Researcher: The site on this SpaA-like prealbumin fold domain-containing protein from Cytophagales poses a mixed chemical problem: nonpolar side chains, loop backbone and charged groups all share one surface. How does a nanobody match them?

The target sequence is: MSFANFSFTNTDRTDDQIFNTNLKLTVLDEMGNPVEGATIKLYENEEDYNASENHIKEVFKTDKRGRVTIKDLDAEKYFVNVEKGDLNNYMTGNIVGPLENAKLNKANIIIN

The starting nanobody is: EVQLVESGGGLVQAGGSLRLSCVASGITIDDGHMAWYRQPPGNERDWVATIVDDETFYADSVKGRFTVSRDNAKNTLYLQMNSLEPEDTATYYCWDFEHEIWGQGTLVTVSS

Modelled complex:
């Protein structure tokens, strides 16, 4: 773990400590319905995304609400492949970010 | 107890406007994933509009005439319906995707 949880007292500082940079993705169809069980791969650059190689972390799947939270990212932009059956995000947007550091970043991905 | 209560329905002439309200209690709807559906007499419940965060989705039959919105201070979802047509006659329901609850509905009748 490169980041540790710090316990903070209420002495003379705010409780704003170094937080991980996280990304919450919500996968939606064109009606705005959540898409459960969509496969998500995250890439650091366009070359790897286009080649479908070297996705970072694991392959993710969305939950019943169409969501997944990907933790411990950098304040960068990422390329995202999302697929469920024949539906995908190729025409609806494949770039998220740049992420804001030390926050829970949120993005919606539409597949069609 | 978690409840959604619709109001604002009534009898209106074709070409008129109505604004429906869906007041939530027992939950907050801030940045929530919610939708409006309608059930025409003798027919199945049809999707009308969805809102998630700041993104909105509309059925083709209502695009340009209906607007879904949210007032977080009042914990209320709205549906502004303009240029109403007799085919818009239905009981309108709000739906919350996270809690999977329906409101009780509000009847809209559009006379020619």
């Amino acid at each position: 773990m490169s980041f540790a949880n710090f316990s903070f007292t209420n002495t003379d500082r705010t409780d704003d400590q170094i937080f991980n940079t996280n990304l919450k993705l919500t996968v939606l169809d064109e009606m705005g319905n959540p898409v459960e069980g969509a496969t998500i791969k995250l890439y650091e650059n366009e070359e790897d995304y286009n080649a479908s190689e070297n996705h970072i972390k694991e392959v993710f799947k969305t939950d019943k609400r169409g969501r997944v939270t990907i933790k411990d990212l950098d304040a960068e932009k990422y390329f995202v492949n999302v697929e469920k059956g024949d539906l995908n995000n190729y025409m609806t947007g494949n770039i998220v970010g740049p992420l804001e550091n030390a926050k829970l970043n949120k993005a919606n991905i539409i597949i069609n | 107890e978690v409840q959604l209560v619709e109001s604002g329905g009534g009898l209106v002439q074709a070409g008129g406007s109505l604004r429906l309200s869906c007041v939530a209690s027992g939950i907050t709807i801030d940045d929530g994933h919610m939708a409006w559906y309608r059930q025409p007499p003798g027919n199945e419940r049809d999707w009308v509009a969805t809102i998630v965060d700041d993104e909105t989705f509309y059925a083709d039959s209502v695009k340009g005439r209906f607007t879904v919105s949210r007032d977080n201070a009042k914990n209320t979802l709205y549906l502004q319906m303009n240029s109403l047509e007799p085919e818009d006659t239905a009981t309108y329901y709000c739906w919350d995707f996270e809690h999977e609850i329906w409101g009780q509905g509000t009847l809209v009748t559009v006379s020619s």

Modeller: Every structure and outcome here is a prediction from a structural model, plausible but not checked by experiment. Numbering runs sequentially along each chain, with no antibody scheme. Replacements are in the binder, and each design is compared with the parent, the best design so far.

Researcher: What happens with p.Phe57Tyr in CDR2 and p.Glu100Pro in CDR3?

Modeller: The pair is predicted to weaken binding greatly. In the parent, Phe57 lies against target Leu28, Glu30, Met31, Gly32 and Ile110, while Glu100 forms a salt bridge with target Lys64. The variant has no reliable pose, and either the added hydroxyl or the uncharged, rigid proline could be responsible.

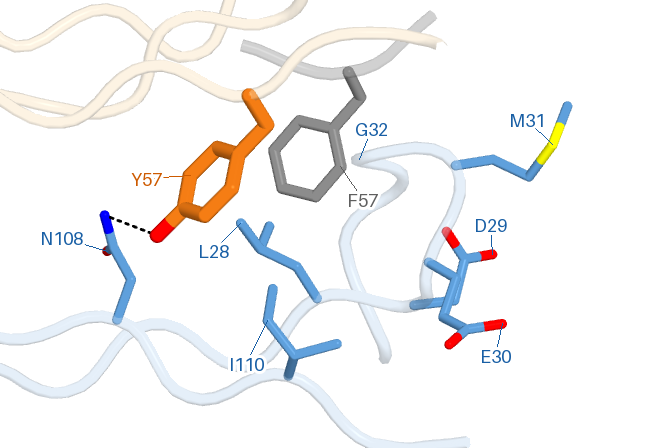
Binder p.Phe57Tyr near target Leu28, Met31 and Ile110, with the old side chain gray, the new one orange and target residues blue. Only one of the repeated predictions is pictured each time, with dashes for its possible hydrogen bonds; the discussion ignores those that don't recur across predictions.

Researcher: And p.Val52Ala in CDR2?

Modeller: It is predicted to be tolerated, with no real change, so the parent stays. Val52 touches target Leu28, whereas Ala52 makes a backbone hydrogen bond to target Asn108. One contact may offset the other.

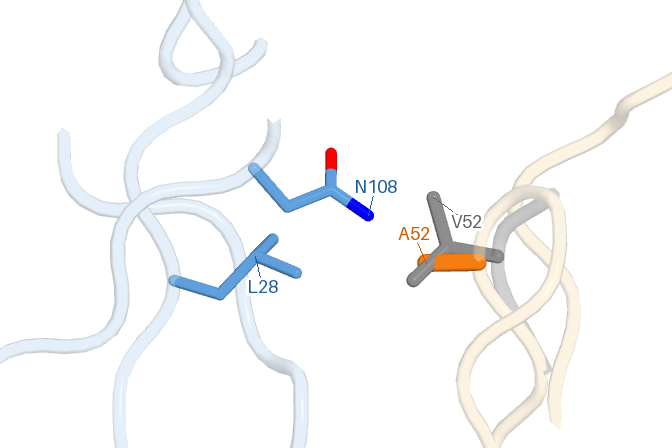
Binder p.Val52Ala beside target Leu28 and Asn108.

Researcher: What about p.Thr50Tyr, also in CDR2?

Modeller: This is a far poorer predicted binder. Thr50 hydrogen-bonds to the backbone of target Met31 and sits against target Gly32. With tyrosine, no convincing complex emerges, perhaps because its ring cannot fit so close to the loop.

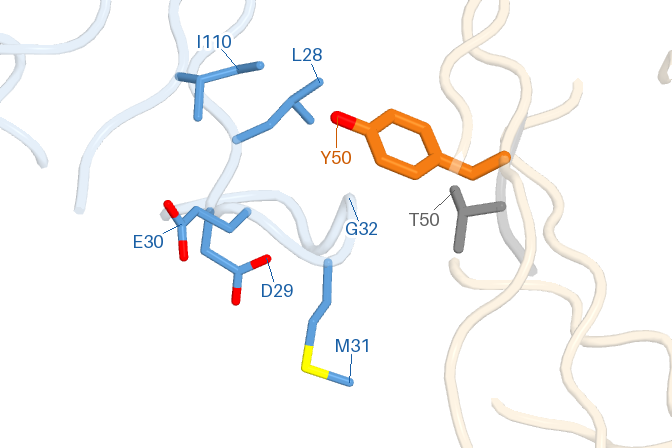
Binder p.Thr50Tyr near target Met31 and Gly32.

Researcher: How does p.Phe57Lys fare with p.Phe97Ser in CDR3?

Modeller: Together they are predicted to be severely damaging. The design gives up both the Phe57 ring over the target's Leu28 patch and the Phe97 ring on target Pro34, and its placement becomes uncertain. Lost nonpolar contact is a plausible cause, though the two effects cannot be separated.

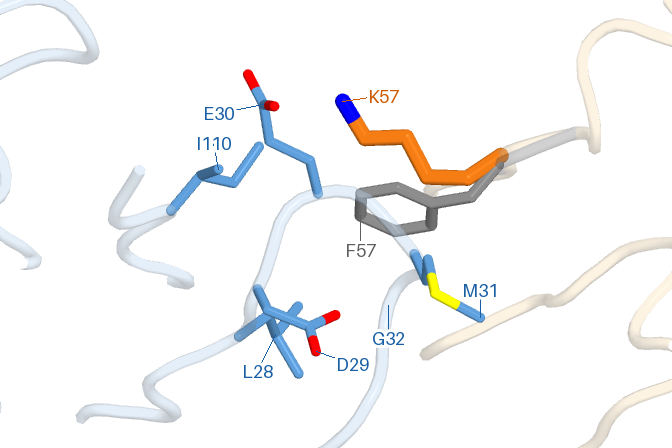
Binder p.Phe57Lys laid onto the parent's pose, near target Leu28, Met31 and Ile110.

Researcher: What does p.Glu55Leu in CDR2 do?

Modeller: It is predicted to strengthen binding, and this design becomes the parent. Glu55 hydrogen-bonds to Asn108 on a target strand, and Leu55 rests against that same residue. Leucine may suit the spot because it covers surface without the cost of drawing a charge away from water.

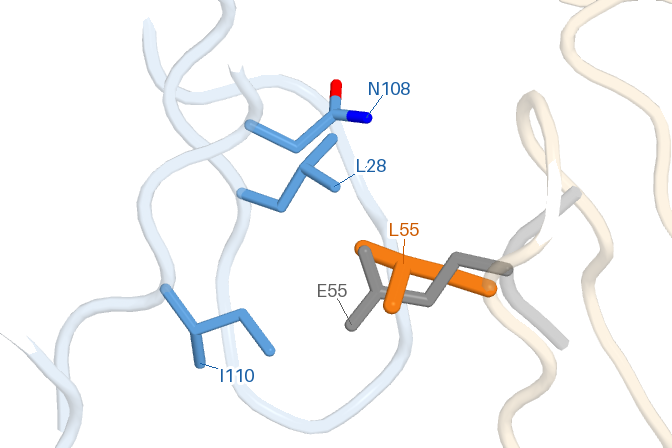
Binder p.Glu55Leu beside target Leu28, Asn108 and Ile110.

Researcher: Suppose p.Leu55Ser comes with p.Phe97Leu.

Modeller: That is predicted to impair binding sharply. Ser55 trades packing for a hydrogen bond to target Asn108. Phe97 in this parent touches target Asn33 and Pro34, but Leu97 keeps only Pro34. Binder Val52 gains a backbone hydrogen bond to Asn108, while binder Thr50 and Asp53 lose their bonds to target Met31 and Asn108, respectively. The disturbance thus spreads beyond the replaced residues.

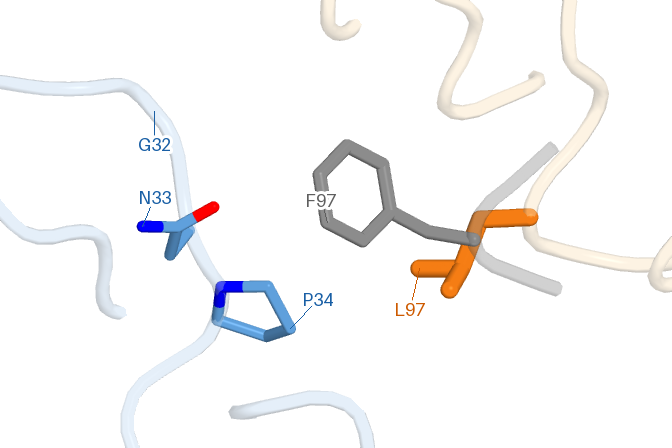
Binder p.Phe97Leu near target Gly32, Asn33 and Pro34.

Researcher: And p.Leu55Met?

Modeller: Methionine gives a poorer predicted binder. It keeps the contact with target Asn108 and also reaches target Ile110, so the contacts do not explain the decline. Ordering a more flexible side chain might carry a cost.

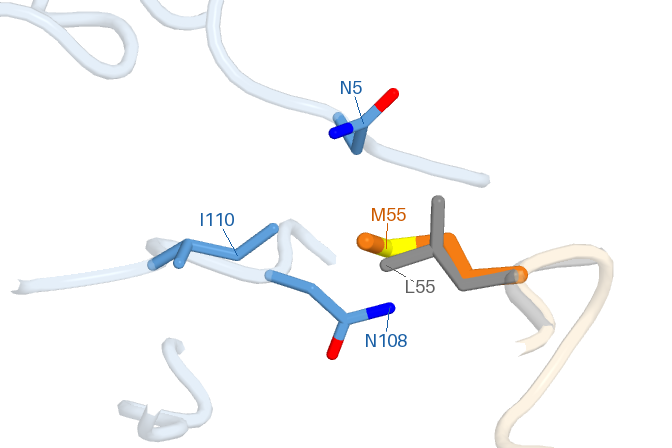
Binder p.Leu55Met, with the parent laid onto the new pose, near target Asn5, Asn108 and Ile110.

Researcher: What about p.Phe57Lys alone?

Modeller: By itself it is predicted to weaken binding greatly. The ring's contacts with target Leu28, Ile110 and the Glu30 to Gly32 loop give way to an uncertain pose. A slender, charged chain probably cannot stand in for a broad nonpolar face, even near an acidic residue.

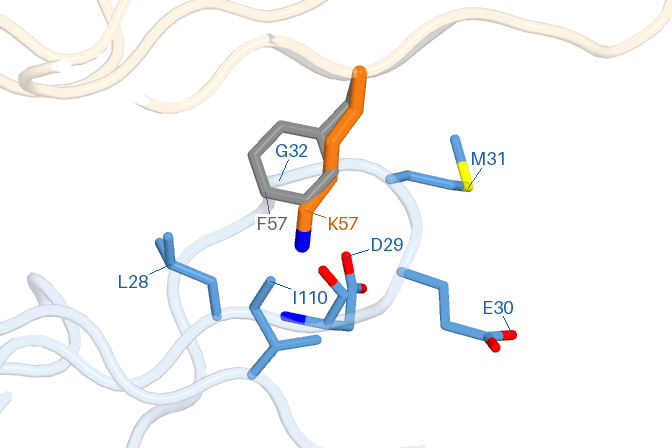
Binder p.Phe57Lys laid onto the parent's pose, beside target Leu28, Glu30 and Ile110.

Researcher: How do p.Phe97Leu and p.Glu100Asp fare together?

Modeller: They are predicted to be highly damaging. In the parent, Phe97 covers target Asn33 and Pro34, and Glu100 pairs with target Lys64. The variant cannot be placed reliably. Leucine lacks the flat ring and aspartate has less reach, and either could matter.

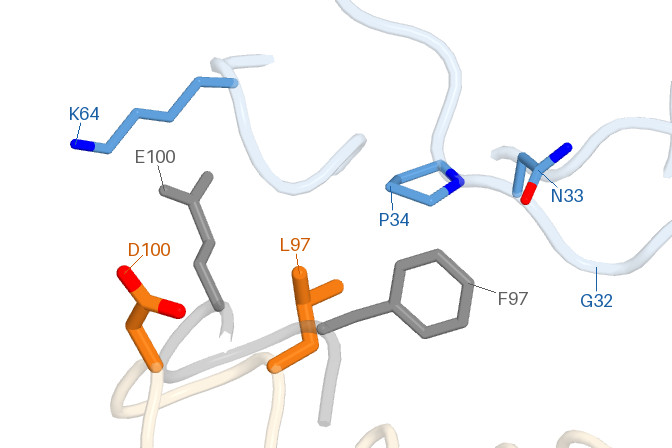
Binder p.Phe97Leu and p.Glu100Asp near target Asn33, Pro34 and Lys64.

Researcher: And p.Phe57Ser with p.Phe97Asn?

Modeller: The result is a much poorer predicted binder, with no dependable pose. Small polar groups replace the rings that meet the target around Leu28 and Pro34, which probably leaves both patches poorly covered.

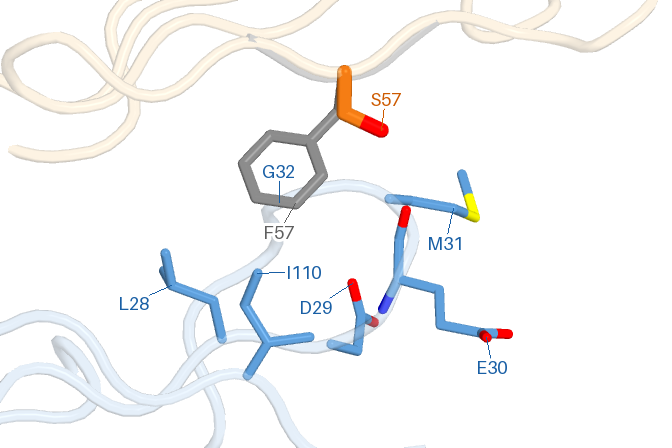
Binder p.Phe57Ser laid onto the parent's pose, near target Leu28, Met31 and Ile110.

Researcher: What follows from p.Gly32Ala in CDR1 and p.Glu98Asp in CDR3?

Modeller: The pair is predicted to be advantageous, and both join Leu55 in the parent. Glu98 lies against target Arg65 and forms salt bridges with it and Arg67. Asp98 keeps the Arg67 bridge and makes a backbone hydrogen bond to Arg65. Binder residue 32 has no steady target contact in either form. The shorter acid may fit better, or alanine may steady CDR1, but neither can be credited alone.

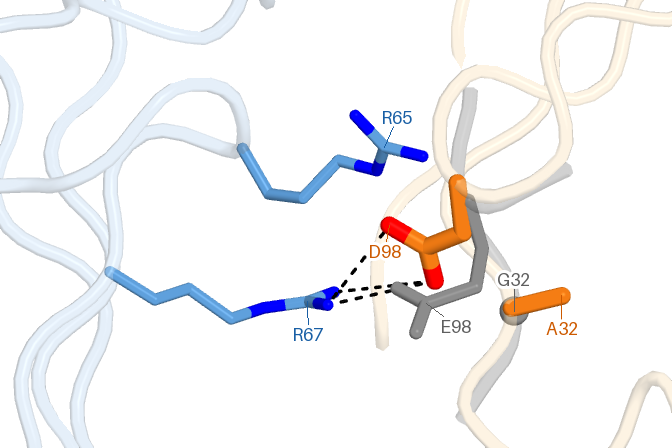
Binder p.Glu98Asp and p.Gly32Ala, with the parent laid onto the new pose and target Arg65 and Arg67 drawn.

Researcher: What about p.His33Asp in CDR1 with p.Phe97Leu?

Modeller: This design is predicted to impair binding severely. His33 hydrogen-bonds to the backbone of target Gly32, and both His33 and Phe97 lean on target Pro34. No trustworthy arrangement remains after the replacements. Aromatic rings often stack well against proline, so removing both may cost that support.

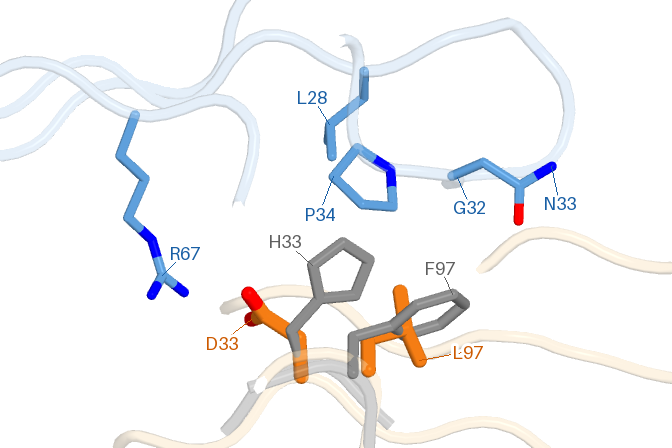
Binder p.His33Asp and p.Phe97Leu laid onto the parent's pose, near target Gly32, Asn33 and Pro34.

Researcher: And p.Val52Ile with p.Phe97Leu?

Modeller: Binding is predicted to weaken greatly. Ile52 touches target Leu28 as valine does, but Leu97 only grazes target Asn33, Pro34 and Arg65, where phenylalanine rests on Pro34. Binder Asp53 also loses its salt bridge to target Lys106. Leu97 is the recurring suspect, although it always comes with another replacement.

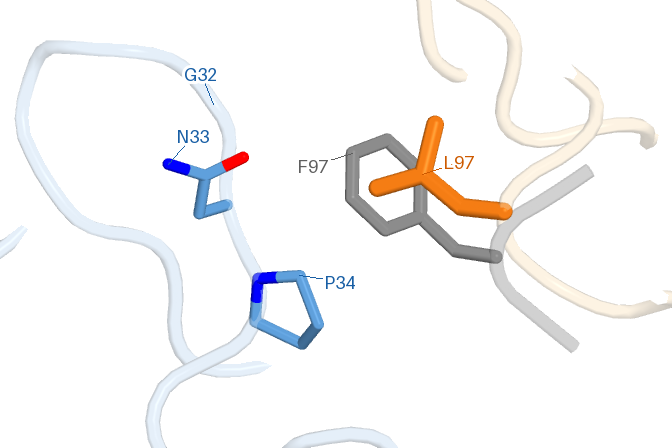
Binder p.Phe97Leu beside target Gly32, Asn33 and Pro34.

Researcher: How does p.Asp53Tyr in CDR2 turn out?

Modeller: It is predicted to be damaging. Asp53 has a salt bridge to target Lys106 and a hydrogen bond to target Asn108, and tyrosine simply lies against both. That packing, plus a new contact between binder Leu55 and target Ile110, apparently does not repay losing both polar links.

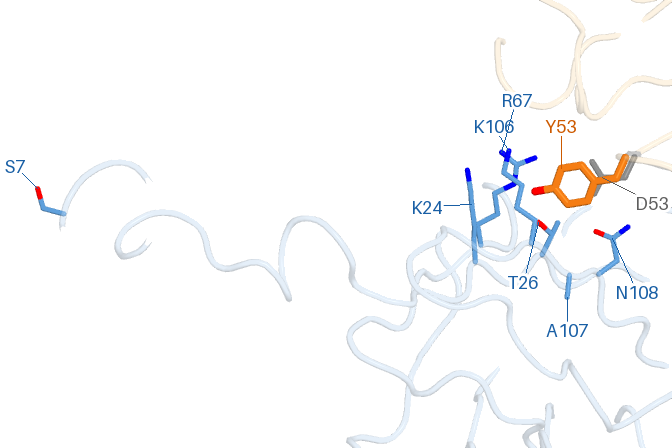
Binder p.Asp53Tyr near target Lys106 and Asn108.

Researcher: What does p.Phe57Asn do?

Modeller: It makes a far poorer predicted binder. Asn57 hydrogen-bonds to target Asn108 in place of the ring's broad packing, and the pose shifts. Binder framework residue Trp47 gains contacts with target Glu30 and Gly32 and a hydrogen bond to the Met31 backbone. However, binder Thr50 loses its bond to that backbone, Val52 leaves target Leu28, and Asp53 loses its bond to Asn108. The ring seems to hold its neighbours in register.

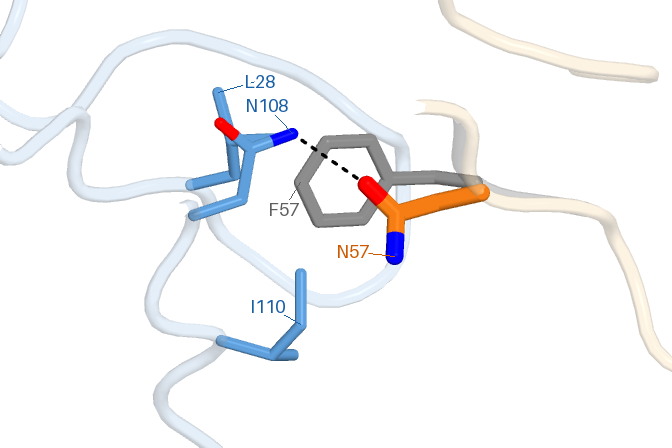
Binder p.Phe57Asn, with the parent laid onto the new pose, near target Leu28, Asn108 and Ile110.

Researcher: Suppose p.Asp31Trp in CDR1 comes with p.Asp98Leu.

Modeller: The combination is predicted to impair binding. Trp31 rests on target Lys106, where Asp31 forms a salt bridge. Leu98 touches target Arg65, but without the backbone hydrogen bond or the bridge to target Arg67. Lost charge pairing at either position could explain the result.

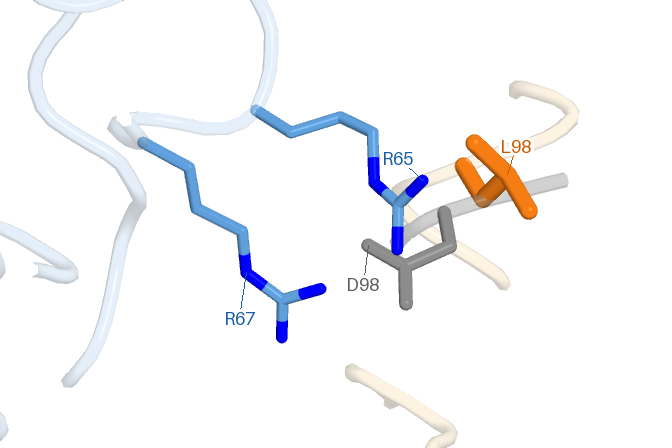
Binder p.Asp98Leu beside target Arg65 and Arg67.

Researcher: And p.Thr50Gly with p.Leu55Lys?

Modeller: They are predicted to weaken binding sharply, leaving the pose unresolved. Glycine removes the side chain that meets target Met31 and Gly32, while lysine brings a charge where Leu55 touches target Asn5 and Asn108. Either change may be responsible.

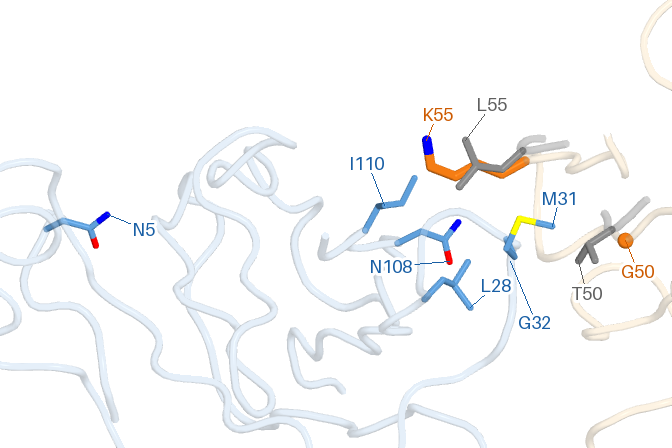
Binder p.Leu55Lys and p.Thr50Gly near target Asn5, Met31, Gly32 and Asn108.

Researcher: What about p.Thr50Leu with p.Asp53Glu?

Modeller: This pair is predicted to be very damaging, and no credible complex appears. Leucine has no hydroxyl to offer the backbone of target Met31. Glutamate keeps the charge, but its extra length may misalign it with target Lys106 and Asn108. Their separate effects are unknown.

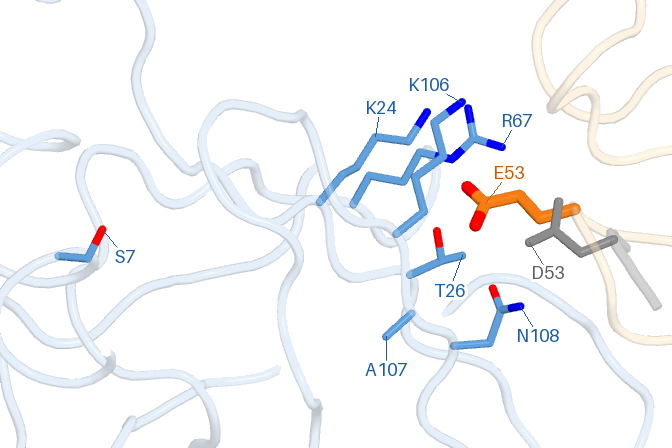
Binder p.Asp53Glu near target Lys106 and Asn108.

Researcher: How do p.Asp53Pro and p.Leu55His fare?

Modeller: They are predicted to be tolerated, about level with the parent, which is retained. Pro53 loses the salt bridge to target Lys106 but still hydrogen-bonds to target Asn108, now through backbone. His55 touches target Ile110 instead of Asn5 and Asn108. That salt bridge therefore seems dispensable, at least in this combination.

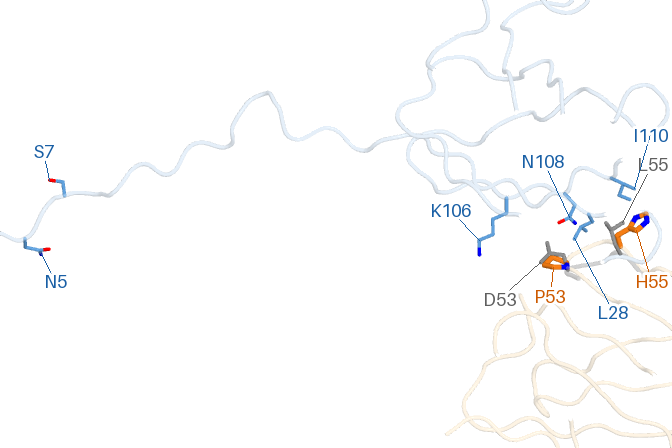
Binder p.Leu55His and p.Asp53Pro near target Lys106, Asn108 and Ile110.

Researcher: Which design is best overall?

Modeller: The one carrying p.Gly32Ala, p.Glu55Leu and p.Glu98Asp. It is a far better predicted binder than the starting nanobody, and its interface is modelled with confidence.

Its sequence is: EVQLVESGGGLVQAGGSLRLSCVASGITIDDAHMAWYRQPPGNERDWVATIVDDLTFYADSVKGRFTVSRDNAKNTLYLQMNSLEPEDTATYYCWDFDHEIWGQGTLVTVSS

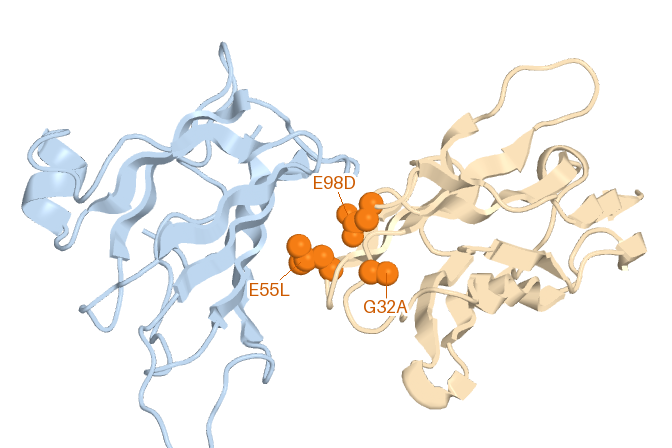
The whole final complex, with the target pale blue, the binder pale orange and side chains that differ from the start as orange spheres.

Researcher: What does this target want from a binder?

Modeller: The predictions favor a close fit around the target's loop from Glu30 to Pro34. On the binder, that means phenylalanine at 57, spanning the loop and target Leu28 and Ile110, and a small, hydrogen-bonding threonine at 50, with Trp47 against target Met31. Rings at binder 33 and 97 appear to suit target Pro34, though that evidence comes only from paired replacements.

Around this core, they favor leucine at binder 55 over glutamate or methionine, and Ala32 together with Asp98. Binder acids at 31, 53, 98 and 100 meet the target's lysines and arginines, although 53 allows some variation, as does 52. The changes to avoid are polar or charged replacements at 57, a bulky residue at 50, loss of the ring at 97, and trading the acids for large hydrophobic side chains.